# Mutations in an antibody Fv directed at ferredoxin Fdx8

The target is ferredoxin Fdx8 from *Sorangium cellulosum*.

Target sequence: MAYVIAEPCVATCDTACVPVCPVDCIHGPLAADEISRIPEGERKTRLAGLQLYIDPESCICCGACENECPVGAIFDEDELPAEWQRYREINARFFDDRAKERAPEET

Starting Fv, numbered sequentially along each chain: VH: QVQLVQSGAEVKKPGASVKVSCKASGYTSTIYIINWVRQATGQGLEWMGWINLKKGKTGYAQKFQGRVTMTRNTSISTAYMELSSLRSEDTAVYYCARFQLTGSILYMDYWGQGTTVTVSS VL: QSVLTQPPSVSAAPGQKVTISCSGSSSNIGKDAVSWYQQLPGTAPKLLIYDNNKPSSGIPDRFSGSKSGTSATLGITGLQTGDEADYYCGTLMKRPGVTPVFGGGTKLTVL

The two are predicted to dock like this:
Amino acid sequence: MAYVIAEPCVATCDTACVPVCPVDCIHGPLAADEISRIPEGERKTRLAGLQLYIDPESCICCGACENECPVGAIFDEDELPAEWQRYREINARFFDDRAKERAPEET
Amino acid sequence: QVQLVQSGAEVKKPGASVKVSCKASGYTSTIYIINWVRQATGQGLEWMGWINLKKGKTGYAQKFQGRVTMTRNTSISTAYMELSSLRSEDTAVYYCARFQLTGSILYMDYWGQGTTVTVSS
Amino acid sequence: QSVLTQPPSVSAAPGQKVTISCSGSSSNIGKDAVSWYQQLPGTAPKLLIYDNNKPSSGIPDRFSGSKSGTSATLGITGLQTGDEADYYCGTLMKRPGVTPVFGGGTKLTVL
């Protein structure tokens, strides 16, 4: 159970949702302040194929992020449109990959 | 007026389970999250976990993972905390406390009166 | 051992000022908001301060909070005998998931 960031966020990355998350569970491939500083003329190129993600393990389902997204990209998992169901795993996998990067080295 | 009213005191033997309830009334928050916090006699506050009353989602403190189960009944706005395999160290007052959200800040603004659980042989 | 460190006790006379410290780390107080709770003898904790320095509803302005770096401070001026209580700081740790944490508590004695 979590909120999910879906397709309207791809190549948009507005970031208004990030500071309103009380548990800081919204992240992306770039820091939010880095994204917000991208010049408007460069955003399409630099954000191509990128989105923000919600960590489903940390999300407390408060809904604050949904209200802040200007492109309507964020959904309660139970209300996620059928054509965007794949975004549940897409959000979750972003954090699984980051957890693997922190795994102890084998000696 | 927000009130969190908890079930009455419990006396249990080691190895038993206890289930404490917390009924929320006058609840006007935009979020519906109840925390459970316990306090042994003369000791500090120890967070056990949270439950989202609307969704049923939970997060448990590592120390209690595997022994605690938090549930709810949304129709009567009630949270439950069940602790199994009780030991004498589980003797404590158990509080429920709601999360309130202001801006992006979570904090525990209202607390239940506490439920004393005594584990003795 | 508590994640947040508070002195075990403080004392002062009626009318005086007292401060209660709460020491944490960059992983908690250093990046998350601090709250303070009062627990009168035999009662549940009660919220005094949230978001570092904001009073809860109905809390008189002689209770104040501040935060600097990885430490927070509760200040109480004009001490009254009814202020005799245990005081706890609290904050959140957010990784791997949200975890409320509390200081060990400070017993305030009013002489």

Every structure and effect described here is a prediction, and none rests on a binding measurement.

## Round 1: VH p.Ile31Met and VL p.Arg95Tyr

In the starting design, which is the first template, VH Ile31 in CDR-H1 rests against target Cys62, and VL Arg95 in CDR-L3 grazes target His27. The calculation favors the pair of mutations, and both enter the template.

VH Met31 keeps the cysteine contact. VL Tyr95 lies against target Asp24, Cys25, His27, Asp55, Ser58 and Phe95, and hydrogen-bonds to Asp55. A broad ring with a polar tip plausibly suits this mixed surface, although the two mutations are not tested separately.

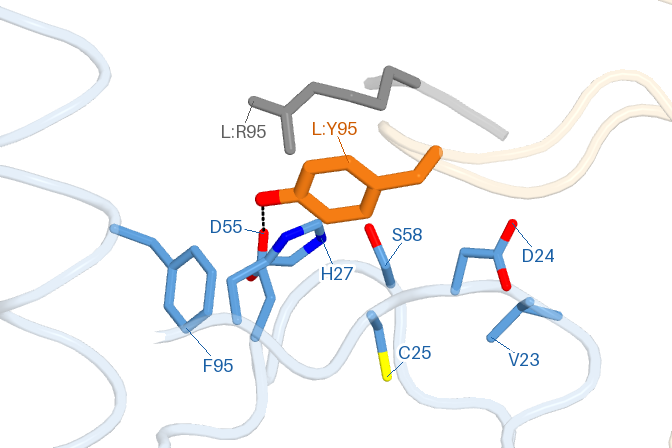
VL p.Arg95Tyr, with the old side chain gray, the new one orange, and target residues including Asp24, His27 and Asp55 blue. Dashes in these pictures mark polar contacts in a single prediction; a bond that most other predictions lack is treated as absent in the text.

## Round 2: VH p.Gly56Ile and p.Lys57Leu

In CDR-H2, VH Gly56 brushes target Met1. VH Lys57 leans on that methionine and hydrogen-bonds to the target backbone at Met1, Pro56 and Cys59. This variant is strongly disfavored, and the template stands.

VH Ile56 remains peripheral, while VH Leu57 meets target Ile60 and Cys61. Its hydrocarbon side chain cannot donate hydrogen bonds to backbone carbonyls, a likely cost. Losing glycine may also strain the loop.

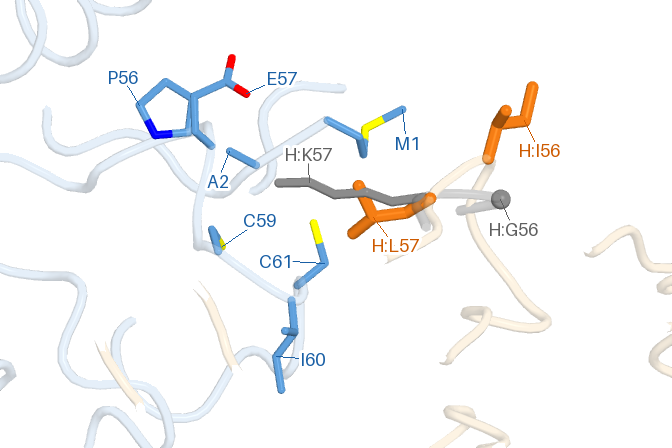
VH p.Gly56Ile and p.Lys57Leu beside target Met1, Pro56, Cys59, Ile60 and Cys61.

## Round 3: VH p.Met31Lys, p.Lys57Val and p.Leu101Trp

VH Met31 touches target Cys62, VH Lys57 bonds to the target backbone, and VH Leu101 in CDR-H3 covers target Pro22 and Cys62. The calculation heavily disfavors the combination, so none is kept.

The complex cannot be modelled reliably, leaving the new contacts unknown. Lost hydrogen bonds, misplaced charge and excess bulk are all possible causes.

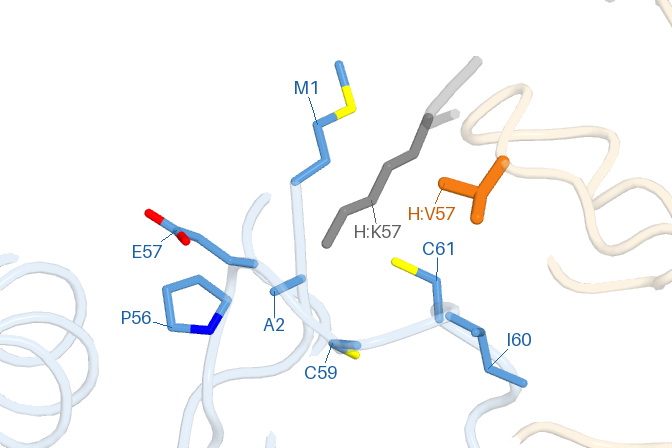
VH p.Lys57Val with target Met1, Pro56 and Cys59.

## Round 4: VH p.Ser104Gly and VL p.Tyr95Leu

VH Ser104 in CDR-H3 sits against target Val20, and VL Tyr95 occupies the patch around target Asp55. Together the mutations are disfavored and are set aside.

VH Gly104 only skims target residues Pro19 to Pro22. VL Leu95 leaves the patch and just reaches target Arg102. Other contacts lapse too, including that of VH Met31 with target Cys62. Loss of the ring and hydroxyl seems the likelier cause.

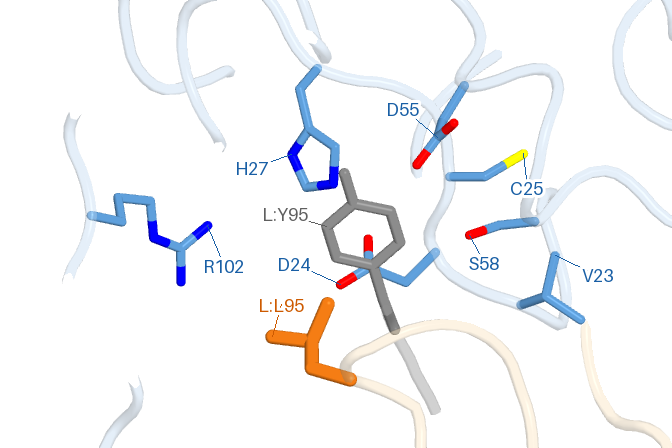
VL p.Tyr95Leu with target Asp24, His27, Asp55 and Arg102.

## Round 5: VH p.Asn52Val and VL p.Lys94Leu

VH Asn52 hydrogen-bonds to the backbone of target Ile60. VL Lys94 does likewise at target Pro22 and lies along Pro22, Val23 and Asp24. The pair is disfavored by a wide margin, leaving the template unchanged.

VH Val52 scarcely reaches target Ile60, and VL Leu94 retains only target Val23. VL Tyr95 loses part of its patch, while VL Ser27 gains bonds to target Glu106. The result suggests that the target's backbone needs polar partners here.

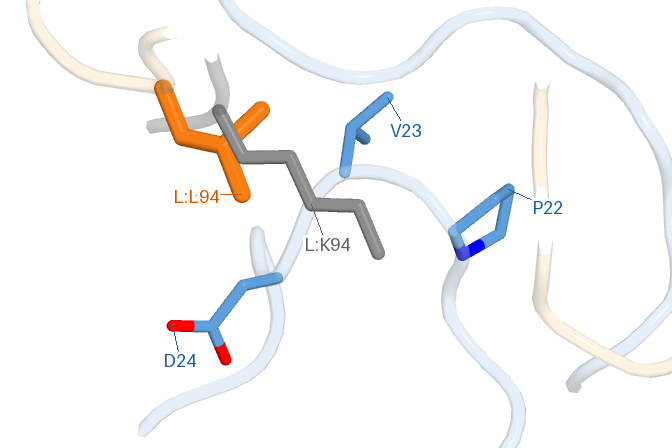
VL p.Lys94Leu beside target Pro22, Val23 and Asp24.

## Round 6: VH p.Leu101Val and VL p.Tyr95Asn

VH Leu101 spans target Pro22 and Cys62, while VL Tyr95 bonds to target Asp55 and covers its surroundings. The calculation disfavors this variant, and it is dropped.

VH Val101 keeps only the proline contact, and VL Asn95 merely brushes target Asp24 and His27. Target Asp24 gains a salt bridge with VL Lys94 but also lies near the like charge of VL Asp32. Both replacements may simply be too short.

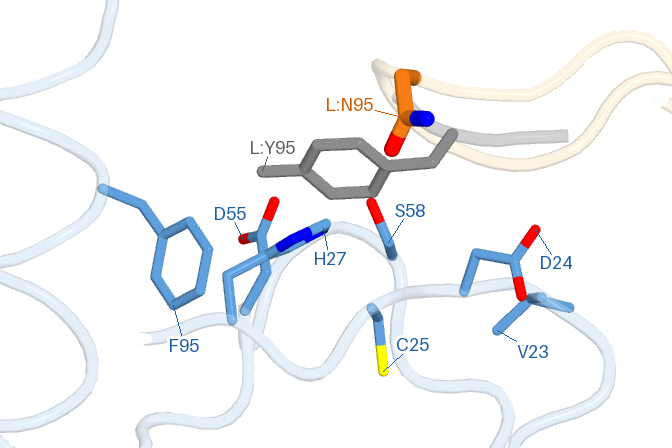
VL p.Tyr95Asn with target Asp24, His27 and Asp55.

## Round 7: VH p.Asn52Ile and VL p.Val98Lys

VH Asn52 bonds to the backbone of target Ile60, and VL Val98 meets target Val23. Strongly disfavored, these mutations go no further.

No dependable binding geometry emerges. Removing a hydrogen-bonding amide could be responsible, as could placing a charge against a nonpolar side chain.

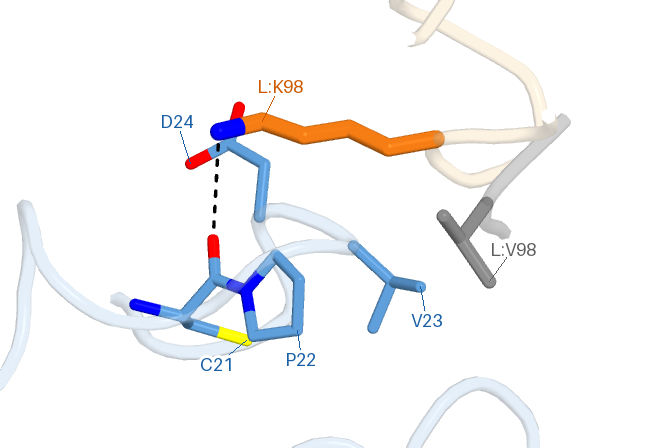
VL p.Val98Lys near target Pro22, Val23 and Asp24, with the old binder superposed on the new pose.

## Round 8: VH p.Thr30Ser and p.Ser104Gly, VL p.Val98Leu

VH Thr30 has no lasting target contact, VH Ser104 touches target Val20, and VL Val98 touches target Val23. The calculation slightly favors the set, and all three join the template.

VH Ser30 stays free of the target, VH Gly104 makes only glancing contacts, and VL Leu98 still meets target Val23. A backbone hydrogen bond to target Ser58 passes from VL Gly97 to VL Pro96, and VH Leu106 leaves target Ile60. These shifts do not clearly explain the gain.

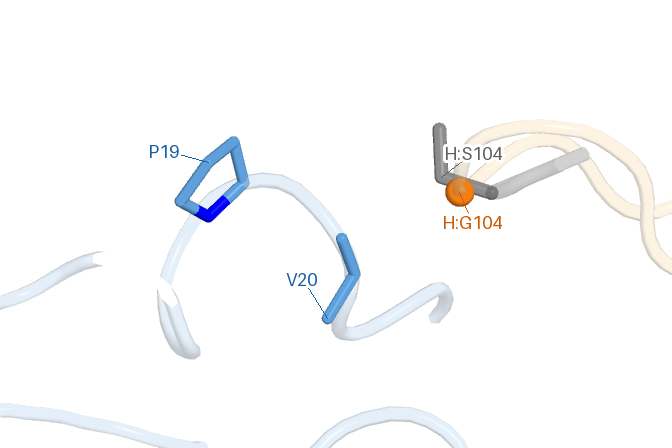
VH p.Ser104Gly beside target Pro19 and Val20.

## Round 9: VL p.Tyr95Leu, p.Gly97Arg and p.Pro100Val

VL Tyr95 covers the patch around target Asp55, whereas VL Gly97 and Pro100 have no stable target partners. The variant is neither favored nor disfavored, so the template stays.

VL Leu95 and Val100 make no persistent contact, but VL Arg97 forms a salt bridge with target Glu57. That pairing may offset the missing tyrosine, which would reconcile this result with round 4.

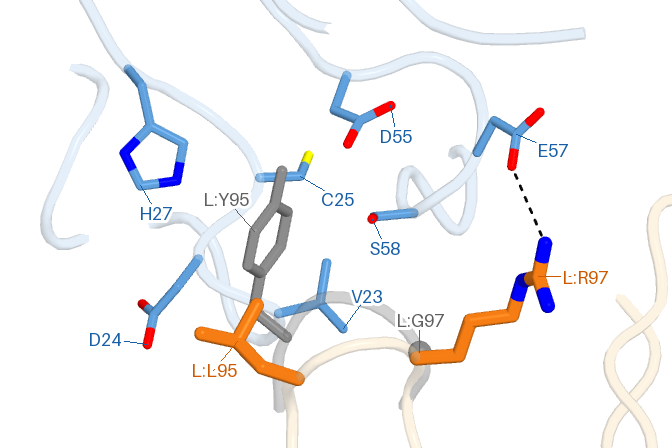
VL p.Tyr95Leu and p.Gly97Arg with target Asp55, Glu57 and Ser58.

## Round 10: VL p.Leu92Tyr and p.Leu98Phe

VL Leu92 lacks a regular target contact, and VL Leu98 rests on target Val23. The calculation is essentially indifferent, and neither mutation is retained.

VL Tyr92 grazes target Pro22, and VL Phe98 keeps the valine contact, so this site appears to tolerate a larger nonpolar group. New contacts from VL Tyr95 and Pro96 to target Arg102 bring no evident net benefit.

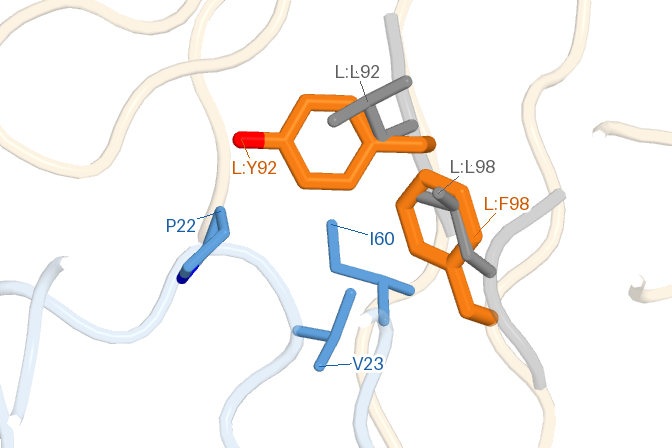
VL p.Leu92Tyr and p.Leu98Phe with target Pro22, Val23 and Ile60.

## Round 11: VH p.Leu106Met and VL p.Lys94Leu

VH Leu106 touches target Pro22. VL Lys94 runs along target Pro22, Val23 and Asp24, forming a salt bridge with the last. This pair is disfavored and is not adopted.

VH Met106 adds target Ile60, but VH Ile33 loses it. VL Leu94 again keeps only target Val23. Losing lysine's reach and charge probably matters, though altered VH packing may contribute.

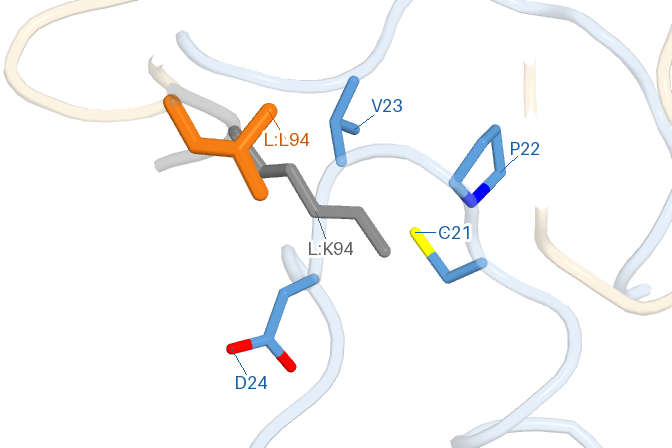
VL p.Lys94Leu with target Cys21, Pro22, Val23 and Asp24.

## Round 12: VH p.Lys57Phe and p.Gly103Leu, VL p.Lys94Trp

VH Lys57 bonds to the target backbone, VH Gly103 brushes target Pro19, and VL Lys94 pairs with target Asp24. The calculation strongly disfavors replacing them, and the template holds.

The Fv's placement is too uncertain for contacts to be assigned. Loss of the lysines' polar interactions is a plausible cause, consistent with earlier rounds.

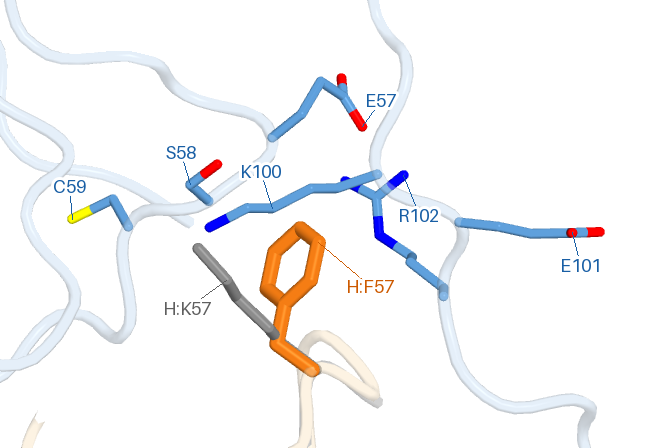
VH p.Lys57Phe near target Glu57, Ser58 and Cys59, with the old binder overlaid on the new pose.

## Round 13: VH p.Met108Phe and VL p.Pro100Val

Neither VH Met108 in CDR-H3 nor VL Pro100 in CDR-L3 consistently touches the target. The mutations are slightly favored, and the template takes both.

The new residues also stay off the target, so contacts offer no explanation. An indirect effect on loop shape is possible.

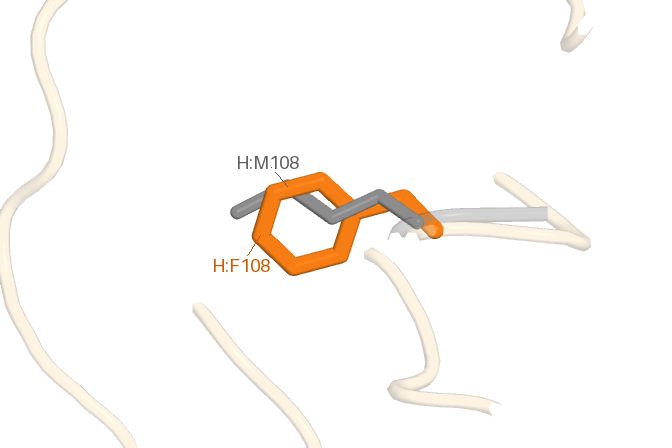
VH p.Met108Phe, with no target residue near enough to draw.

## Round 14: VH p.Gly104Gln and p.Leu106Thr, VL p.Leu98Phe

VH Gly104 skims target Pro19, Val20 and Pro22, VH Leu106 rests on that last proline, and VL Leu98 meets target Val23. The set is heavily disfavored and is discarded.

VH Gln104 settles against target Pro19, VH Thr106 nearly loses target Pro22, and VL Phe98 adds target Ile60. VH Ile33 and Lys55 part from target Ile60 and Cys61, respectively. Since VL Phe98 is tolerated in round 10, the VH mutations are the likelier cause.

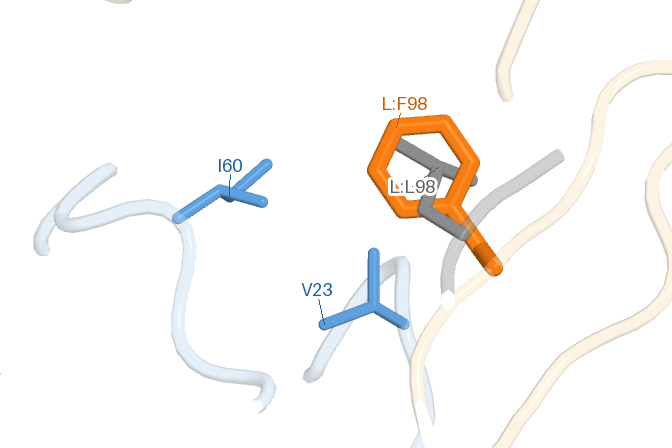
VL p.Leu98Phe beside target Val23 and Ile60.

## The resulting design

The round 13 template is the best overall, and the calculation strongly favors it over the start. It carries VH p.Thr30Ser, p.Ile31Met, p.Ser104Gly and p.Met108Phe, with VL p.Arg95Tyr, p.Val98Leu and p.Pro100Val.

Final sequence: VH: QVQLVQSGAEVKKPGASVKVSCKASGYTSSMYIINWVRQATGQGLEWMGWINLKKGKTGYAQKFQGRVTMTRNTSISTAYMELSSLRSEDTAVYYCARFQLTGGILYFDYWGQGTTVTVSS VL: QSVLTQPPSVSAAPGQKVTISCSGSSSNIGKDAVSWYQQLPGTAPKLLIYDNNKPSSGIPDRFSGSKSGTSATLGITGLQTGDEADYYCGTLMKYPGLTVVFGGGTKLTVL

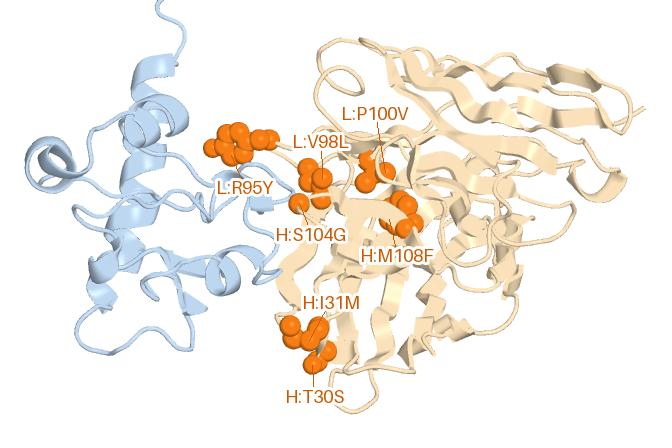
The final complex, with the target pale blue, the binder pale orange, and side chains that differ from the start as orange spheres.

## What Fdx8 asks of a binder

The predictions favor hydrogen-bond donors facing the target's backbone: VH Asn52 at Ile60 and Cys61, and VH Lys57 at Met1, Pro56 and Cys59. They also favor long, positive side chains near acidic ones, with VL Lys94 beside target Asp24. VH Lys55, never varied, pairs with target Asp76 and Asp78.

Nonpolar packing completes the modelled interface. VH Ile33 and Trp50 cover target Ile60, VH Leu101 and Leu106 cover target Pro22, and valine, leucine or phenylalanine at VL 98 meets target Val23. Tyrosine is preferred at VL 95, although a variant reaching target Glu57 through VL Arg97 does about as well without it.

The calculation disfavors variants that trade the polar anchors for hydrophobic groups, shorten the CDR-H3 leucines, or put a charge at VL 98. Because every round combines mutations, each of these single-position preferences remains an inference.